Client: How does a nanobody grip a mostly helical surface where hydrophobic side chains lie among acids and arginines? That is the problem posed by this site on a DUF488 domain-containing protein.

Target: MRIKRVYEDPAKADGHRILVDRIWPRGLTKADAAVDEWLKDVGPSTELRRWFGHDPARFGEFARRYRAELDGSDAFARLRAVRDEHRVVTLVYSARDTEHNQAVVLRDLLG

Starting nanobody: QVQLQESGGGLVQAGGSLRLSCAASGNTSSTYLMGWYRQAPGKEREFVAAIFRYGTTSYADSVKGRFTISRDNAKNTVYLQMNSLKPEDTAVYYCASLLTDYWGQGTQVTVSS

In silico complex, binder last:
């Protein structure tokens, strides 16, 4: 499983492209984003995002709390099903910090 | 199941260094997100550092620049190098598998002034 900023150019090597942001990325049309599926409900809750505040110092604890939100969720079950249905999956995200975001956590969970 | 065993704690003078180890055994296939927490007497357990599957790290502000988390995948072991230790770093340090919520028993670190 791969992760990539949604603002980078799409490539055939990306395979099945899944957007994991809760809110649609600013400045992109649906055609330009070239996502195959938008799983907005897999994104972290509003409360957790506000607490995290994009603070790298909170990212470890963010990951622990985010995993707890995903446990038993229909959205995460859907994401697992999509991973199993495709040879290559790329999770796309809008965050500027390419190392401390929800897609990093999802990739670690899914392997 | 995973078992986590911390080692390397002890008594050290302020300004000194310690290296904590966390060895993982059992089913380690899901233990790639590893971290350290600490708890001082009368305080809540707090996050210290984490290391992610592909090398991303995260550090609490109170330890950034002084502590370094690292991993030896061949040994299934995560390390916390603690430099420039302060009395405020005195706590029981716990290793955790953050995505499976497994915890070690903890190792005591005491920093004397």
């Amino acid at each position: 499983m791969r992760i990539k900023r949604v603002y980078e150019d799409p490539a055939k090597a990306d395979g099945h492209r899944i957007l994991v942001d809760r809110i649609w990325p600013r400045g992109l049309t649906k055609a330009d984003a070239a996502v195959d599926e938008w799983l907005k409900d897999v994104g972290p809750s509003t409360e957790l995002r506000r607490w995290f505040g994009h603070d790298p110092a909170r990212f470890g604890e963010f990951a622990r709390r985010y995993r707890a939100e995903l446990d038993g969720s229909d959205a995460f079950a859907r994401l697992r099903a999509v991973r199993d249905e495709h040879r290559v999956v790329t999770l796309v995200y809008s965050a500027r910090d390419t190392e401390h975001n929800q897609a990093v956590v999802l990739r670690d969970l899914l392997g | 199941q995973v078992q986590l065993q911390e080692s390397g704690g002890g008594l050290v003078q302020a300004g000194g260094s310690l290296r904590l180890s966390c060895a993982a055994s059992g089913n380690t296939s899901s233990t790639y997100l590893m971290g350290w927490y600490r708890q001082a007497p009368g305080k809540e357990r707090e996050f210290v550092a984490a290391i992610f599957r592909y090398g991303t790290t995260s550090y609490a502000d109170s330890v950034k620049g002084r502590f370094t988390i690292s991993r030896d995948n061949a040994k299934n072991t995560v390390y916390l190098q603690m430099n420039s230790l302060k009395p405020e770093d005195t706590a029981v340090y716990y290793c955790a598998s953050l995505l499976t919520d497994y915890w070690g028993q903890g190792t005591q670190v005491t920093v004397s002034s």

Consultant: It has to cover the nonpolar patches while leaving the charges a partner or access to water. All structures and binding effects here are computed, not measured, and may be mistaken. Numbering is sequential along each chain, with no antibody scheme, and residues are the nanobody's unless I assign them to the target.

Client: What do Y32N, L99F and D101N do together?

Consultant: Y32 in CDR1 has no stable partner. In CDR3, L99 lies against target R67, D108 and L109, and D101 forms a salt bridge with target R64. The variant scores far below the start, which remains the working design. N32 hydrogen-bonds to the backbone of target D108 and F99 reaches target A63 and V105, but the salt bridge and a backbone bond to target R67 disappear. No single mutation can be blamed.

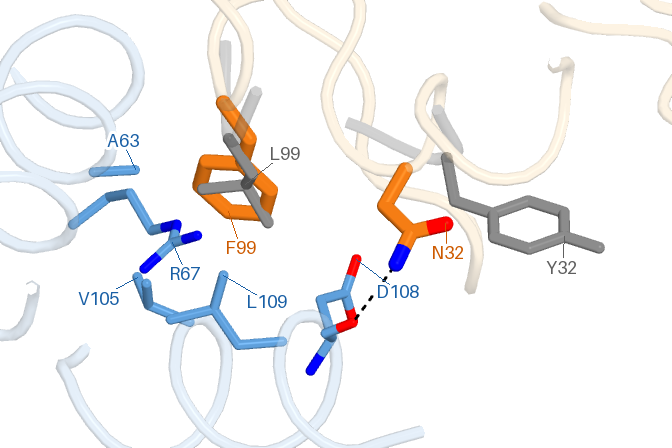
L99F and Y32N near target A63, R67, V105, D108 and L109, with old side chains gray, new ones orange and target residues blue. Throughout, dashed lines are the polar contacts of just the one model drawn; the text follows the consensus of the predictions, so the two can differ.

Client: And T57V, Y59L and D101S?

Consultant: In CDR2, the T57 backbone bonds to target H100, and Y59 grazes target P56 and A57. D101 pairs with target R64. This ranks far worse than the start. V57 and L59 preserve those contacts, while S101 loses the salt bridge, though that need not be the cause.

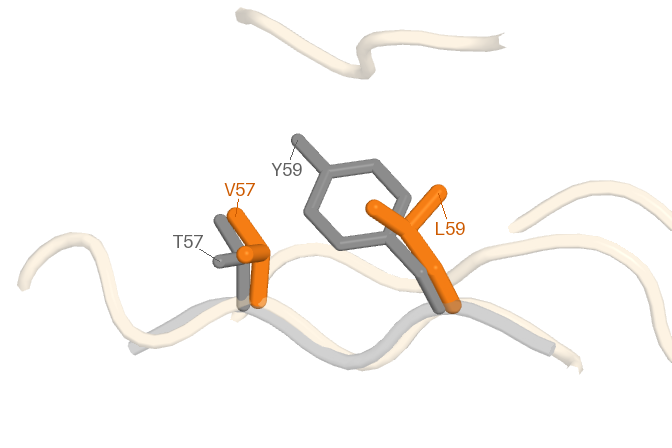
T57V and Y59L, with no target residue near enough to draw.

Client: What about Y32N with S58A?

Consultant: Y32 lacks a steady contact, whereas S58 in CDR2 bonds to the backbone of target P56 and G60 and rests on target F59. The pair is predicted to bind far worse, with no reliable placement. Alanine has no hydroxyl for those bonds, which may matter, but Y32N could contribute.

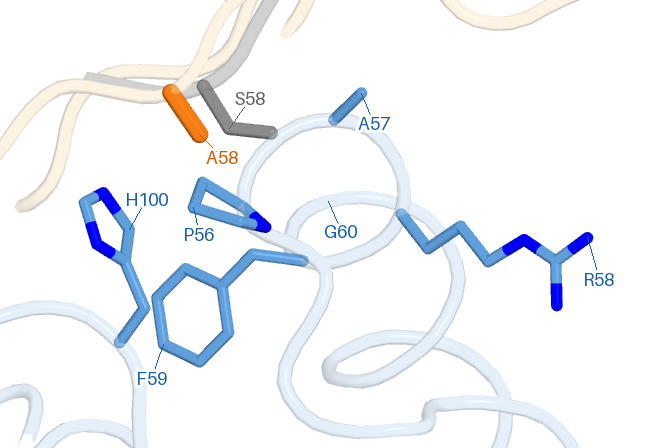
S58A beside target P56, F59, G60 and H100.

Client: How do L33V, Y54V and D101N fare?

Consultant: L33 in CDR1 brushes target A63 and D108, Y54 in CDR2 leans on target R107, and D101 has its salt bridge. The variant ranks better and becomes the working design. V33 packs against target D108, R53 gains a salt bridge to it, and V54 still meets target R107. N101 hardly reaches target R64, so that charge pair is dispensable here. A closer fit around target D108 may explain the gain.

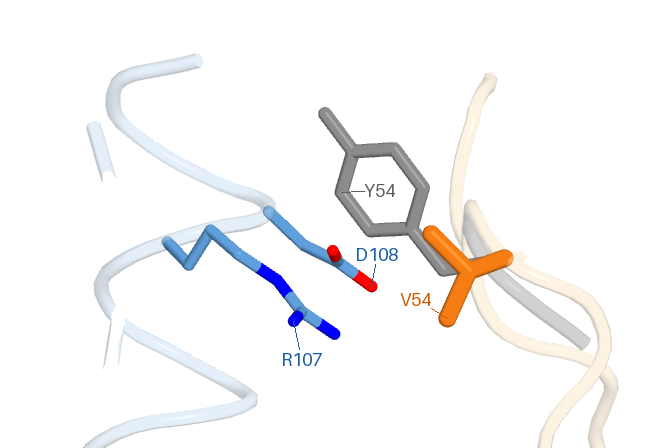
Y54V beside target R107 and D108.

Client: Suppose we add Y32N and L99Y.

Consultant: Y32 now skims target D108. L99 covers target A63, R67, V105, D108 and L109, with a backbone bond to that arginine. The result is inferior by the score and is dropped. Both new residues hydrogen-bond to target D108, while V33 loses its packing there and R53 its backbone-mediated bonds. They may be competing for one partner.

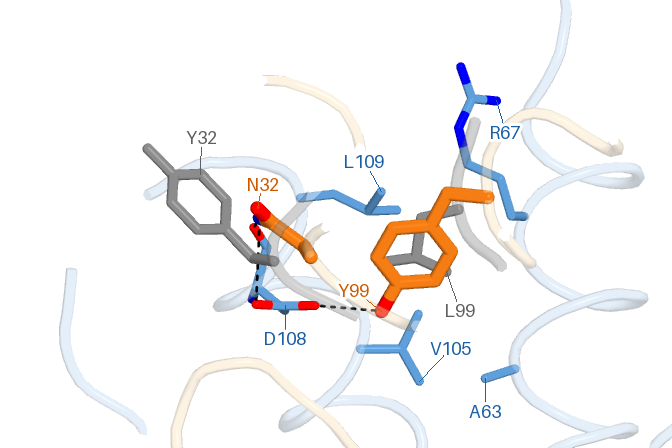
L99Y and Y32N with target A63, R67, V105, D108 and L109.

Client: What happens with R53L and V54Y?

Consultant: R53 in CDR2 holds target D108 through hydrogen bonds, packing and a salt bridge, and V54 touches target R107. This scores above the working design, so both mutations carry forward. L53 retains packing and its own backbone bond, suggesting that the charge is optional. Y54 lies on target R107, Y32 reaches target G111, and T56 regains target F59. The added packing may be what helps.

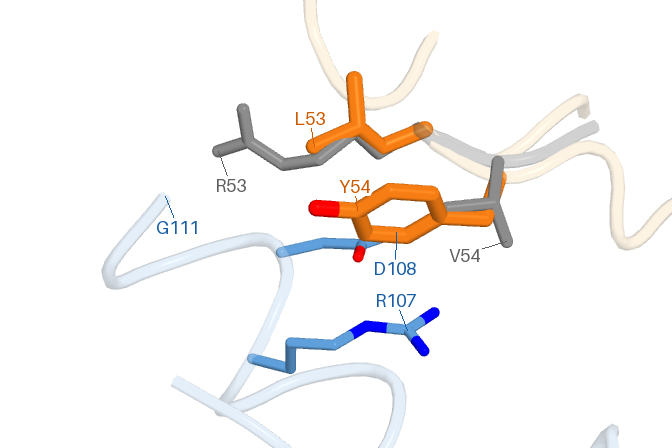
R53L and V54Y near target R107, D108 and G111.

Client: And L53M, Y54W and T56N?

Consultant: L53 contacts target D108, Y54 target R107, and T56, also in CDR2, target F59 and E99. The combination is predicted to be strongly deleterious and is discarded. M53 and W54 keep their partners, but N56 trades its packing for a bond to the backbone of target E99. Y32, F47 and F52 each lose a contact too, so the fit may loosen more widely.

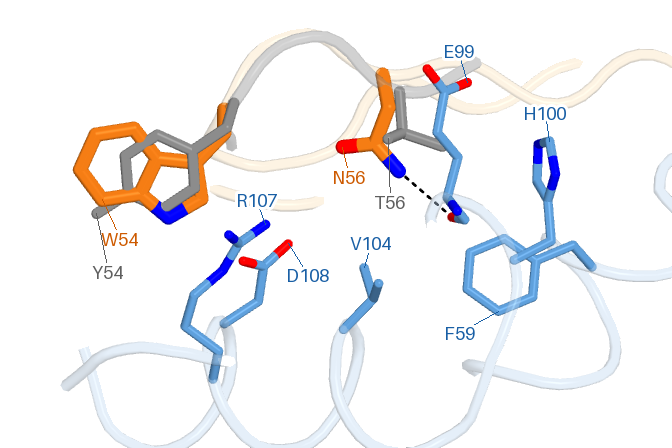
T56N and Y54W near target F59, E99 and R107.

Client: What of V33A, L53R and L99Y?

Consultant: V33 and L53 both sit against target D108, and L99 spans target A63, R67, D108 and L109. This variant is predicted to bind better and becomes the working design. Y99 adds target V105 and a hydrogen bond to target D108, giving up the backbone bond to target R67. A33 draws back from target D108, while R53 bonds to its backbone. Since L99Y also appears in an earlier losing variant, context seems to matter: perhaps alanine leaves room, or keeping Y32 avoids competition.

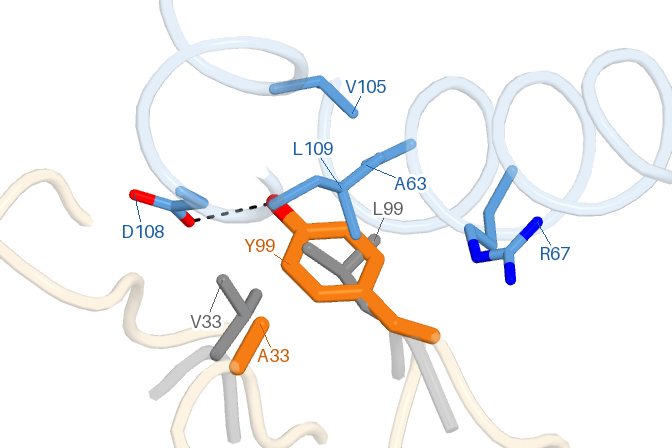
L99Y and V33A with target A63, R67, V105, D108 and L109.

Client: How about T57L and L98F?

Consultant: T57 has its backbone bond to target H100, and L98 in CDR3 rests on target R64. They score far below the working design when mutated together, so it stands. L57 keeps the bond, and F98 touches target G60 as well as R64. The contacts do not explain the drop.

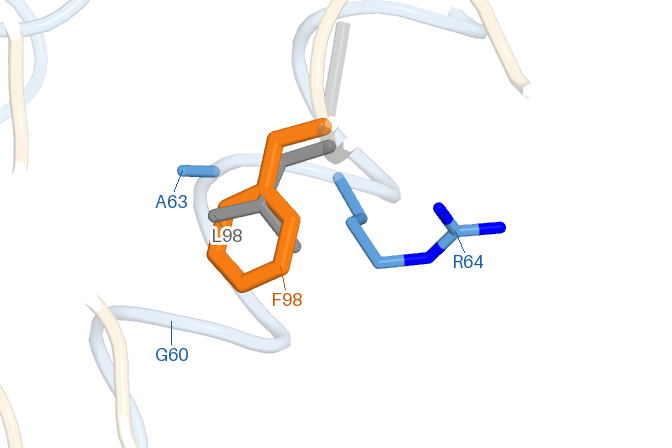
L98F beside target G60, A63 and R64.

Client: Where do Y54V, T56S and S58G land?

Consultant: Y54 meets target R107, T56 target F59 and E99, and S58 the backbone of target P56 and G60. The variant ranks far worse and is set aside. Its binding geometry is uncertain. Valine at 54 is tolerated earlier, so suspicion falls more on the lost threonine methyl and serine hydroxyl.

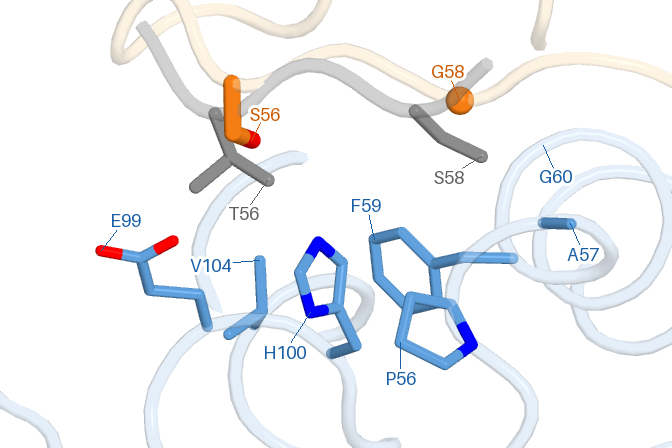
S58G and T56S near target P56, F59, G60 and E99.

Client: And F52I with Y54T?

Consultant: F52 in CDR2 covers target F59 and A63, and Y54 lies along target R107. Predicted binding is much worse, so neither mutation is kept. No dependable complex emerges. Short, branched side chains may fail to cover what the rings do.

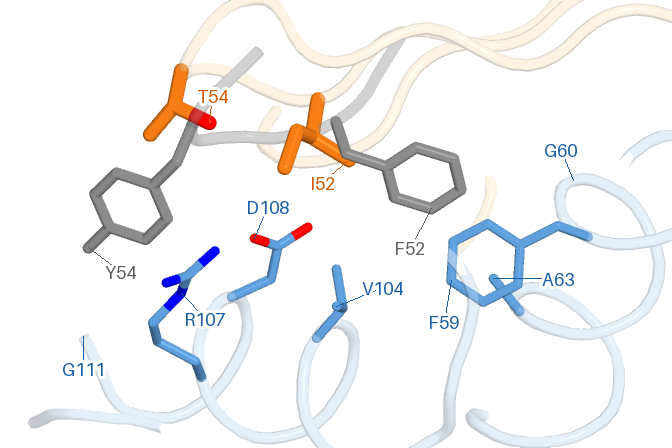
F52I and Y54T overlaid on the earlier design's pose, near target F59, A63 and R107.

Client: What do S58Y and Y59H give?

Consultant: S58 bonds to the target backbone, while Y59 only grazes target A57. The pair is far inferior by the score and is not adopted. It cannot be placed with confidence, but tyrosine plausibly needs more room than the serine site offers.

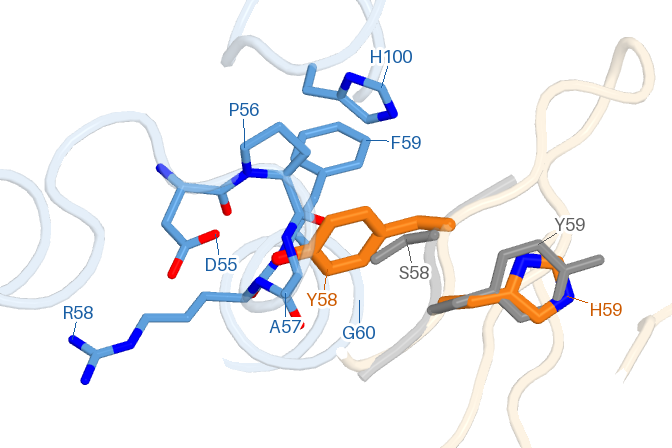
S58Y and Y59H overlaid on the earlier pose, near target P56, A57, F59 and G60.

Client: Consider A33L, S58G and Y99N.

Consultant: A33 just reaches target D108, S58 makes its backbone-directed bonds, and Y99 covers the patch around target V105 and L109. This scores far below the working design, which stays. New contacts are unclear, though removing both the serine hydroxyl and the ring could weaken separate parts of the interface.

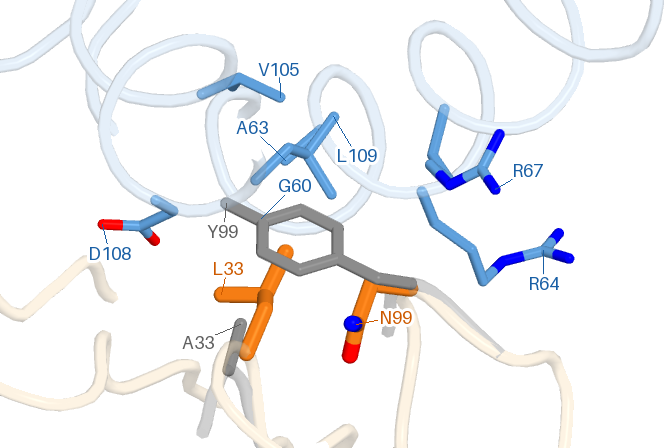
Y99N and A33L overlaid on the earlier pose, near target A63, R67, V105 and D108.

Client: What about R53Y, S58D and Y99I?

Consultant: R53 and Y99 both bond to target D108, and S58 nestles against target F59. The set ranks much worse and is rejected. There is no trustworthy arrangement to inspect. Aspartate near backbone carbonyls could be unfavorable, and isoleucine cannot supply tyrosine's hydrogen bond.

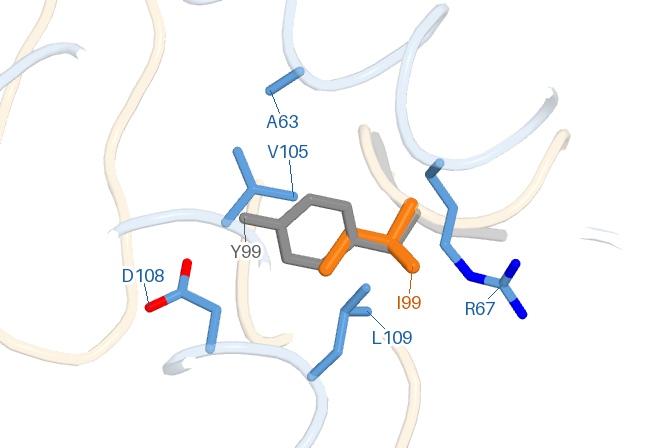
Y99I overlaid on the earlier pose, near target A63, R67, V105, D108 and L109.

Client: And F52L, T56F and Y99R?

Consultant: F52 and T56 share target F59, while Y99 spans target A63, R67, V105, D108 and L109. These mutations are predicted to be highly deleterious and are left out. The docking is unresolved. Arginine may bring unwelcome charge near target R67, or the reshaped CDR2 may fit poorly.

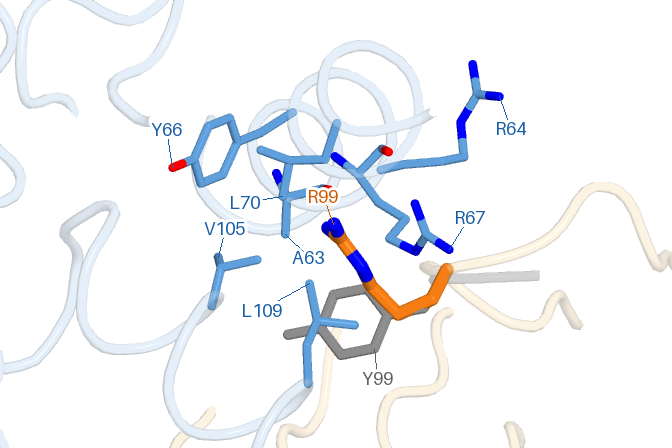
Y99R overlaid on the earlier pose, near target R64, R67, V105 and L109.

Client: How do R53E, T56I and L98K compare?

Consultant: R53 engages target D108, T56 target F59 and E99, and L98 target R64. The variant falls far below the working design in score, with no convincing binding mode. Repulsion is a reasonable guess, since E53 would face an aspartate and K98 an arginine.

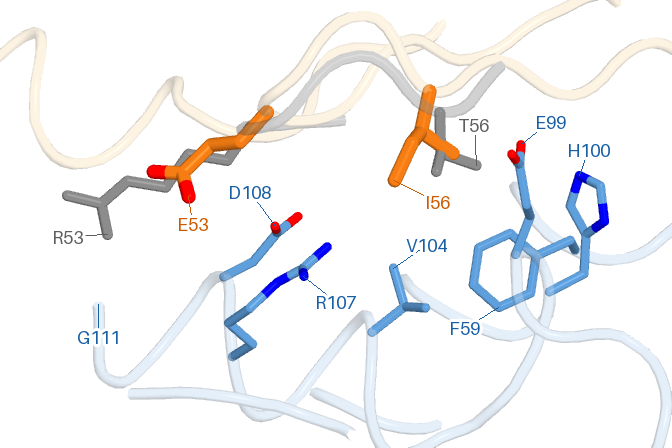
T56I and R53E overlaid on the earlier pose, near target F59, E99 and D108.

Client: Which design is best overall?

Consultant: The working design reached through V33A, L53R and L99Y. It ranks far better than the start, and its predicted interface is confident. The net mutations are L33A, L99Y and D101N, with N101 now hydrogen-bonding to target R64.

Final nanobody: QVQLQESGGGLVQAGGSLRLSCAASGNTSSTYAMGWYRQAPGKEREFVAAIFRYGTTSYADSVKGRFTISRDNAKNTVYLQMNSLKPEDTAVYYCASLYTNYWGQGTQVTVSS

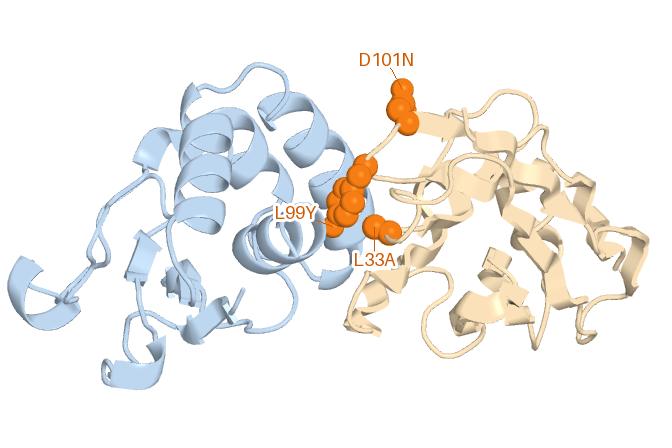
The final complex, with the target pale blue, the binder pale orange and side chains that differ from the start as orange spheres.

Client: So what does this target want from a binder?

Consultant: Mutations come in groups here, so individual preferences are inferences. In CDR2, the predictions favor a small hydroxyl-bearing serine at 58 against the target backbone, with aromatic F52 and compact T56 on target F59. Position 53 accepts arginine or leucine, its backbone bonding to target D108, and 54 accepts tyrosine or valine against target R107.

In CDR3, they favor tyrosine at 99, covering the hydrophobic patch and bonding to target D108, alongside a small residue at 33 in CDR1. L98, neutral N101 and framework W103 surround target R64, while framework Y37 and F47 meet target E61 and G60, respectively.

They disfavor every variant that carries Y32N or replaces F52, T56, T57, S58, Y59 or L98. Crowding target D108 and adding like charges also look risky. Overall, the predictions favor fitted packing and hydrogen bonds, with no need for a salt bridge.